# Nanobody mutations at a bacterial winged helix-turn-helix domain

A glutamate on one helix is the most distinctive residue of this site, offering a negative charge right beside a hydrophobic leucine. The target was a bacterial winged helix-turn-helix domain-containing protein, and the binder was a nanobody. All structures and binding effects here are computed estimates that experiments would need to confirm.

Target sequence: MEKKNNDKEKLKALRQERAAYIENAREKIKTNNKLFKKIKAQIKDQAMTIPQIALEIKEPASKVLVYVSGLKKFGMAVEKEKDGDYYKYQLSSTD

Starting nanobody: DVQLQASGGGSVQAGGSLRLSCVASQNVVKTFVMGWYRQVPGSQRERVALISEHGTVLAGSVEGRFTISRDNAKNSIYLQMNNLKPEDSAVYYCRAKDYREYWGQGTQVTVSS

The predicted pose of the binder on its target:
Amino acid sequence: MEKKNNDKEKLKALRQERAAYIENAREKIKTNNKLFKKIKAQIKDQAMTIPQIALEIKEPASKVLVYVSGLKKFGMAVEKEKDGDYYKYQLSSTD
Amino acid sequence: DVQLQASGGGSVQAGGSLRLSCVASQNVVKTFVMGWYRQVPGSQRERVALISEHGTVLAGSVEGRFTISRDNAKNSIYLQMNNLKPEDSAVYYCRAKDYREYWGQGTQVTVSS
């Protein structure tokens, strides 16, 4: 009785913990997609520096840097000329 | 609907200074991303300076020479342009942005060598 009830309570706790984890992961993906869309819209037709993008979309520059670095890593964005100490970034052509 | 009135352009010799002003018709300067852009004929508009409640950004070509500021009480932004160069000659436009962009009429800046 105690061992079987303990196993049921343990399983219930694991299910609740997994459900919370999945919900948090879904919200992260949704938030990431929204931020990706905002950044892409800024640099689709123009090249911009990380500080310029950050100010335009009202996000921290450190956060924008992470997302733009990801775009660059997957070949979706390219570095252009420098503007002061910062490179400009623009979306790659879709070929 | 937001209307923007830019002023303060003119002619000046290289090394001179000008101050541009932009007044918005609505109380937007505090919360919108405001900025100055410039354009020479045949080219795309170039971002010169941005300002919002979170800070300012200047184009590298004007860093150390231009300063952007705002006065929320007057619903205005300003561009102080020092040590002007002939390559700064352009029509300067004020812009206000939330989810849409609003543009003022330009003001001409001409810098002679």

Numbering is sequential along each chain, not by an antibody scheme. The glutamate, target E56, initially formed salt bridges with binder R47 and R95 and a hydrogen bond with binder Y37. The nanobody's CDR2 covered target P51, Q52 and L55, while its CDR1 reached target K58. Each candidate was compared with the running best, initially this nanobody, and every mutation refers to the binder.

## K97R

K97, in CDR3, only grazed target Q42 and E56. Arginine was predicted to be neutral and was not kept. It formed a salt bridge with E56 and a hydrogen bond to its backbone, but those contacts may have added little at an already well-paired glutamate.

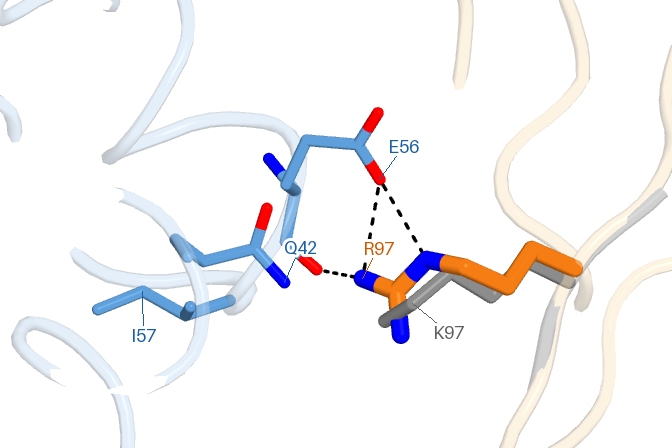
K97R beside target Q42, E56 and I57, with the old side chain gray, the new one orange and target residues blue. These views use one predicted model apiece and draw its polar contacts as dashes; the text counts only contacts that most of the models share.

## T31E

T31, in CDR1, hydrogen-bonded through its backbone to target K58. With glutamate, predicted binding was unchanged, so threonine stayed. The bond persisted, as might be expected of a contact that needs no particular side chain.

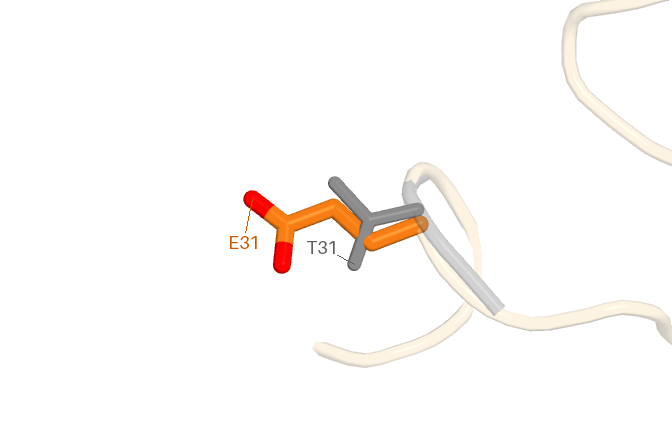
T31E, with no target residue near enough to draw.

## A59P

A59, in CDR2, lay at the fringe of target D83. Proline was predicted to be deleterious and was dropped. The complex could not be modelled reliably; possibly the rigid ring disturbed neighboring binder G60, whose backbone had bonded to D83.

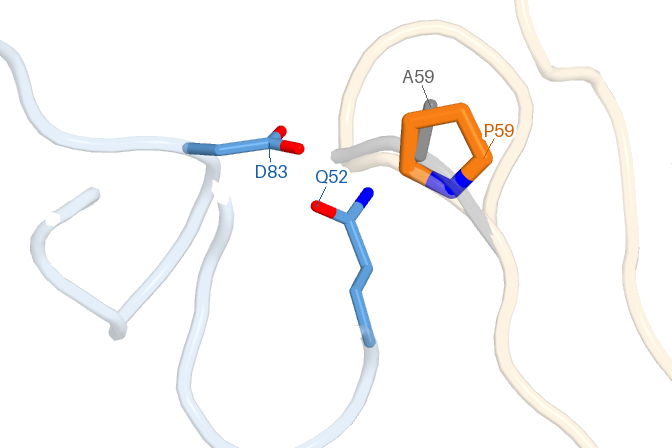
A59P with target Q52 and D83.

## I51E

CDR2 residue I51 had only a marginal contact with target L55. The predicted effect of glutamate was neutral, and it was not adopted. That contact stayed faint, while binder L50 gained packing against target Q52 without evident benefit.

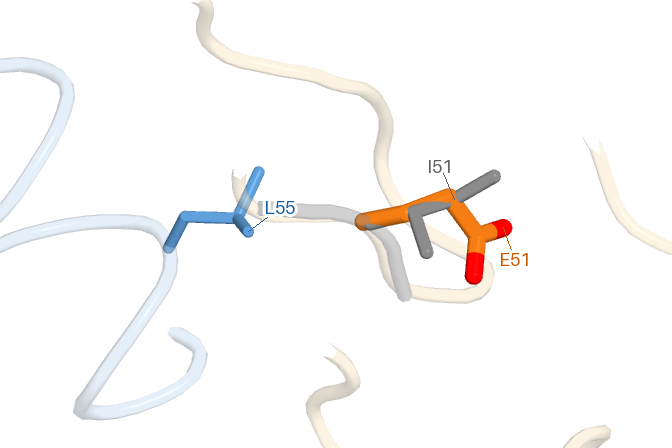
I51E near target L55.

## L50M

L50, also in CDR2, rested against target L55 and E56. Methionine improved predicted binding and entered the running best. It kept these contacts and extended to target Q52, while binder K97 settled against E56. A longer, unbranched side chain probably followed the helix surface more closely.

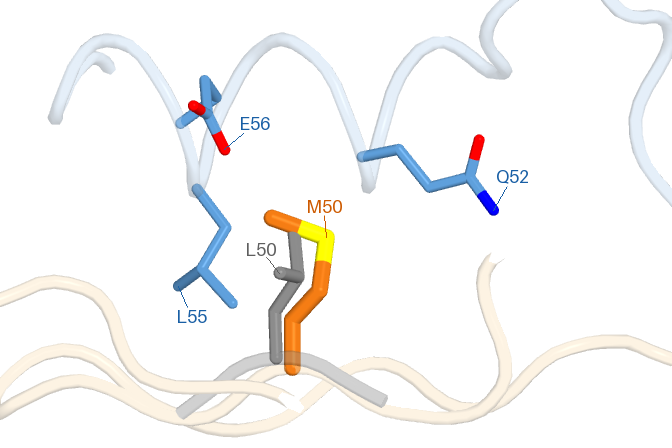
L50M with target Q52, L55 and E56.

## L58Y

Binder L58, in CDR2, had no consistent contact with the target. Tyrosine left predicted binding unchanged and was set aside. The ring also found no partner, which probably explains the indifference, although binder V57 picked up packing against target Q52.

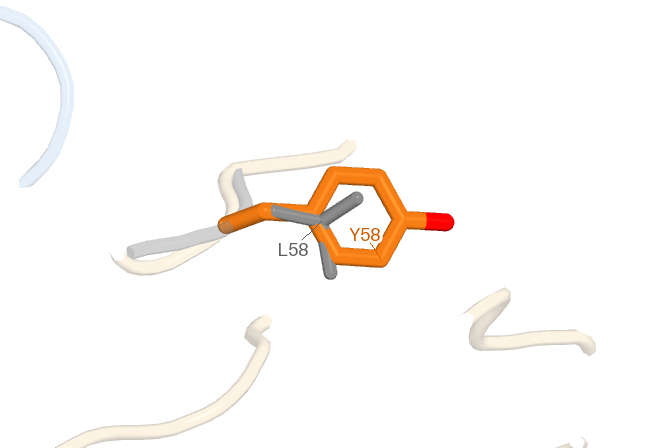
L58Y, with no target residue within drawing range.

## A59N

Binder A59, still brushing target D83, was next changed to asparagine. The predicted effect was negative, and alanine remained. Asparagine touched D83 just as lightly, so contacts did not explain the loss. Together with the proline result, it suggested a local preference for a small, simple residue.

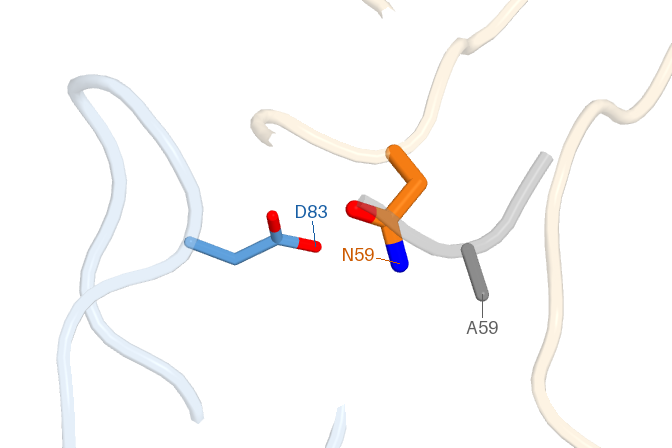
A59N near target D83.

## S52I

S52, in CDR2, sat against target L55. Predicted binding was reduced with isoleucine, which was discarded. No dependable bound arrangement emerged. Although a hydrophobic residue might seem suited to a leucine partner, its branching may have crowded this spot.

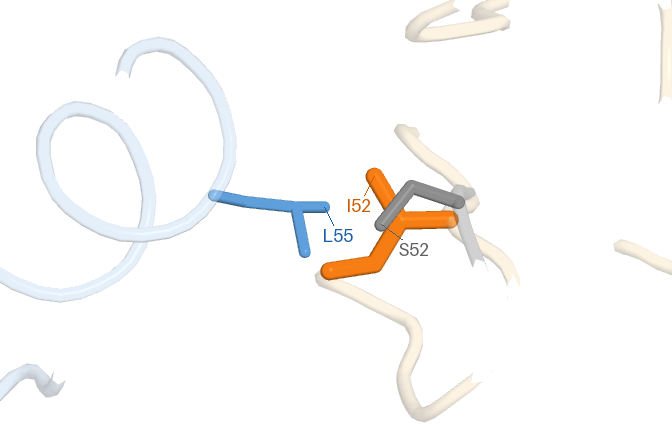
S52I laid onto the earlier design's pose, with target L55.

## S52N

The same serine against target L55 was then replaced by asparagine. This mutation was predicted to be beneficial and was carried forward. N52 kept the packing and added a hydrogen bond to the L55 backbone, which isoleucine's side chain could not offer. That bond plausibly outweighed the packing lost between binder H54 and target K58, and between binder K97 and target E56.

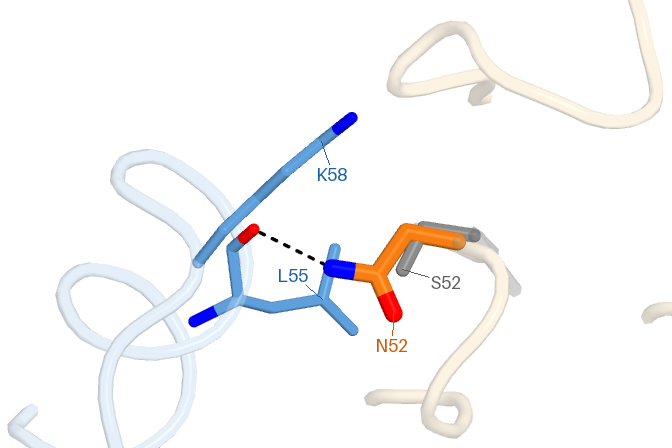
S52N with target L55 and K58.

## T56P

Binder T56, in CDR2, only skimmed target L55. Proline had a strongly negative predicted effect and was rejected. The L55 contact remained slight, and binder V33 even gained packing against target K58. The contacts did not account for the drop, but proline may have strained the loop.

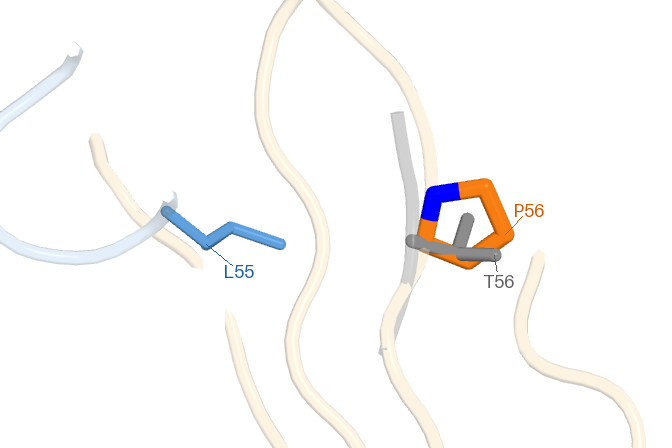
T56P near target L55.

## M50A

Binder M50 spanned target Q52, L55 and E56. Shortening it to alanine reduced predicted binding, so methionine was retained. A50 reached only L55, supporting the inference that this position needed length to cover the helix.

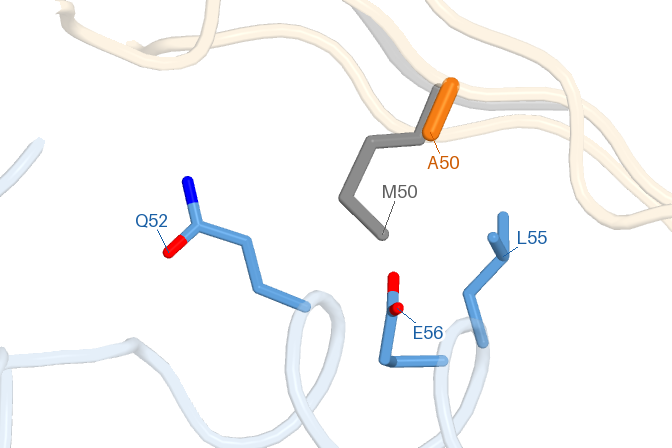
M50A with target Q52, L55 and E56.

## F32A+H54F

At this stage, neither F32 in CDR1 nor H54 in CDR2 held a stable target contact. The pair was predicted to be beneficial, and both joined the running best. F54 packed against target K58, A32 remained out of contact, and binder K97 lost a salt bridge with target E56. An aromatic ring can lie well along a lysine's hydrocarbon stem, but neither mutation was tested alone, so the credit could not be divided.

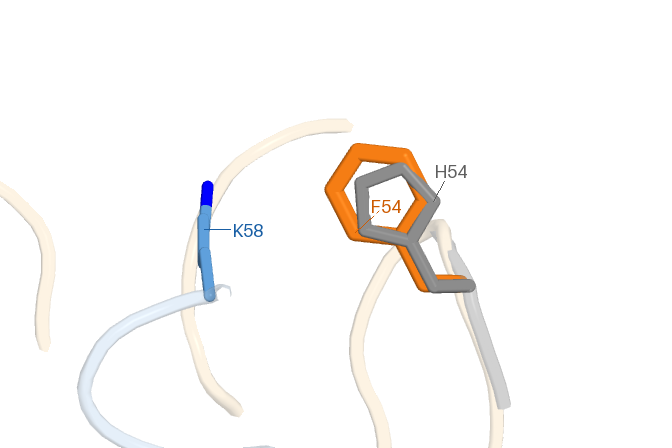
H54F beside target K58.

## G55R

Binder G55, in CDR2, made glancing contact with target L55. Arginine was neutral in the prediction and was not taken up. It did pack against L55, but the cost of ordering a long side chain may have offset that gain.

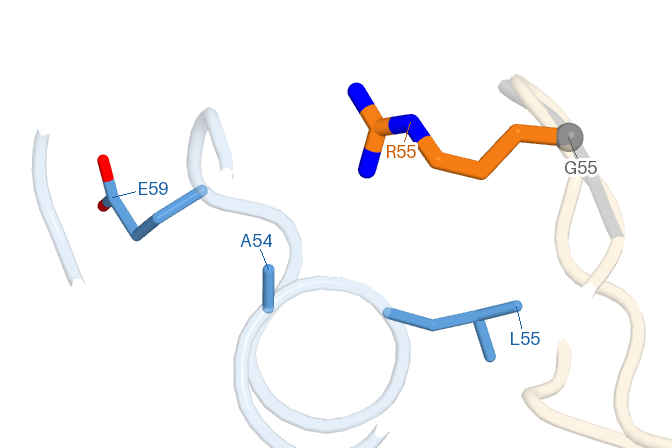
G55R with target A54, L55 and E59.

## M50L+R95K

Binder M50 covered target Q52, L55 and E56, while R95 in CDR3 formed a salt bridge with E56. Predicted binding was reduced, and neither mutation was kept. Leucine touched the same residues as methionine, but K95 had no lasting contact despite its positive charge. Both changes may have contributed, since leucine had already fared less well at position 50 and lysine lacks arginine's reach.

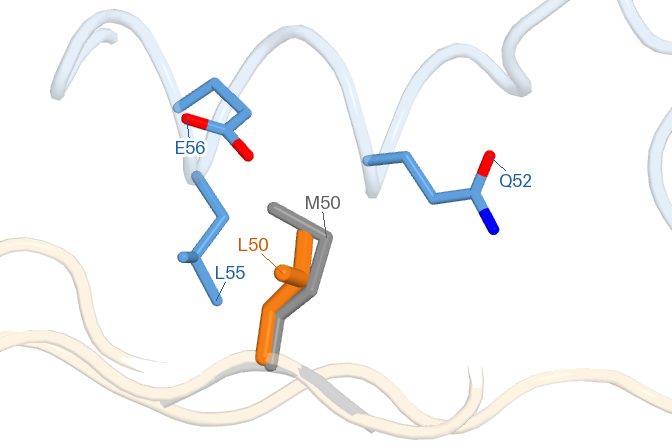
M50L with target Q52, L55 and E56.

## V33L

V33, in CDR1, lay against target E56. Leucine was predicted to be strongly deleterious, so valine stayed. L33 touched target L55 as well as E56, and binder K97 regained its salt bridge with E56. Additional contacts thus did not mean a better fit; the larger side chain may have overfilled a tight space.

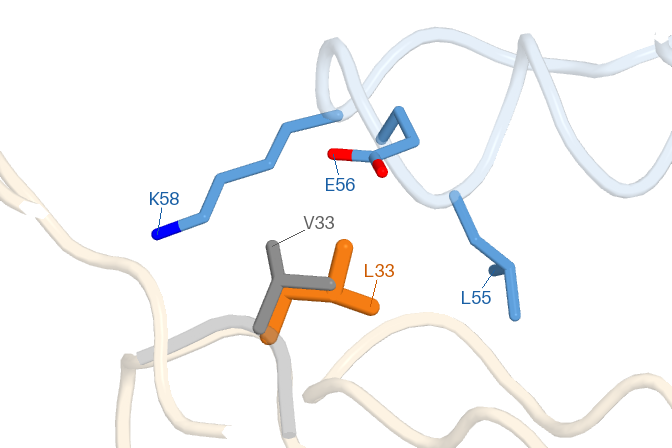
V33L with target L55, E56 and K58.

## I51R+F54V

Binder I51 lightly touched target L55, and binder F54 leaned on target K58. The predicted effect was strongly negative, and the candidate was dropped. R51 remained peripheral, V54 lost hold of K58, and binder E53 also stopped packing against that lysine. Uncovering K58 was a plausible cause, although arginine's share could not be separated.

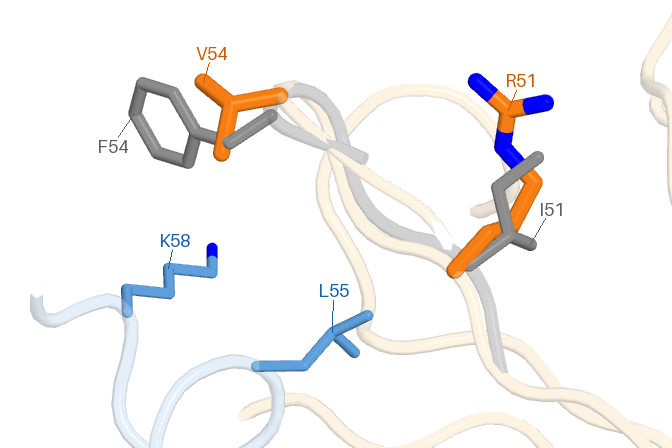
I51R+F54V with target L55 and K58.

## I51F

Binder I51, at the edge of target L55, was then changed alone to phenylalanine. Predicted binding was reduced, leaving the running best as it was. The L55 contact stayed weak and offered no explanation. Since glutamate had been tolerated earlier, the ring's bulk may have been the difficulty.

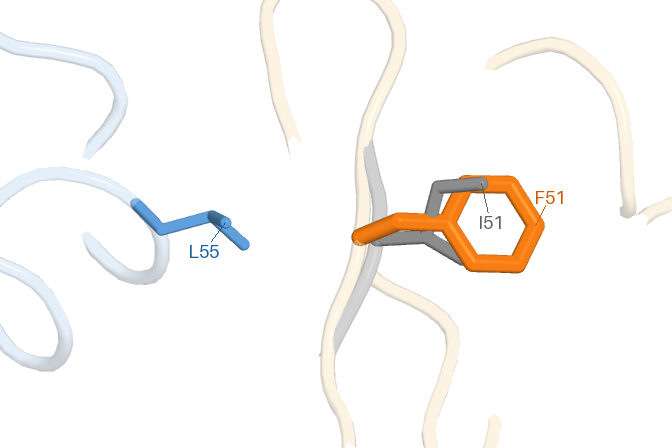
I51F near target L55.

## R95A+K97G

In CDR3, R95 held its salt bridge with target E56, which K97 only grazed. The combination was predicted to be strongly deleterious and was not retained. It yielded no trustworthy model of the complex. Removing both positive charges near E56 was a likely cause, though glycine may also have loosened the loop.

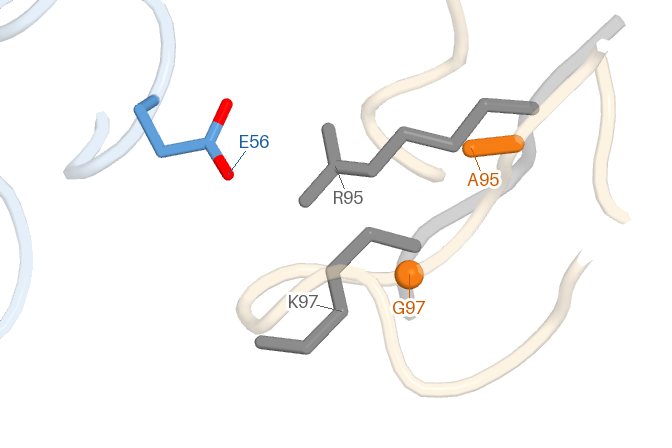
R95A+K97G near target E56.

## What this target wants from a binder

The best design overall carried F32A+L50M+S52N+H54F. Its predicted binding was greatly improved over the start, with moderate confidence in the modelled interface.

Final nanobody: DVQLQASGGGSVQAGGSLRLSCVASQNVVKTAVMGWYRQVPGSQRERVAMINEFGTVLAGSVEGRFTISRDNAKNSIYLQMNNLKPEDSAVYYCRAKDYREYWGQGTQVTVSS

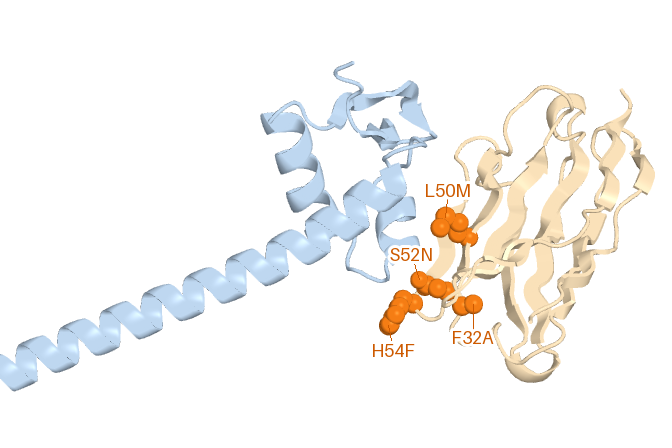
The final complex, with the target pale blue, the binder pale orange and side chains that differ from the start as orange spheres.

The predictions favored close coverage of the target helix bearing Q52, L55 and E56. On the binder, this meant a long, flexible methionine at 50, an asparagine at 52 bonding to the target's L55 backbone, and a compact valine at 33. Arginine at 95 supplied the salt bridge to target E56, although its importance was probed only in paired mutations.

Around target K58, the favored design combined the ring of binder F54, a salt bridge from binder E53 and a backbone hydrogen bond from binder T31. Elsewhere, binder R47 engaged target Q46, M48 and Q52, binder V57 lay against target P51 and L55, and binder G60 bonded to target D83. The side chains at 47, 53, 57 and 60 were never varied.

The predictions disfavored proline at binder positions 56 and 59, asparagine at 59, added bulk at 33 and 51, isoleucine at 52 and shortening at 50. Extra contacts alone did not ensure a predicted gain: this surface appeared to reward side chains whose size and bonding groups matched their exact position.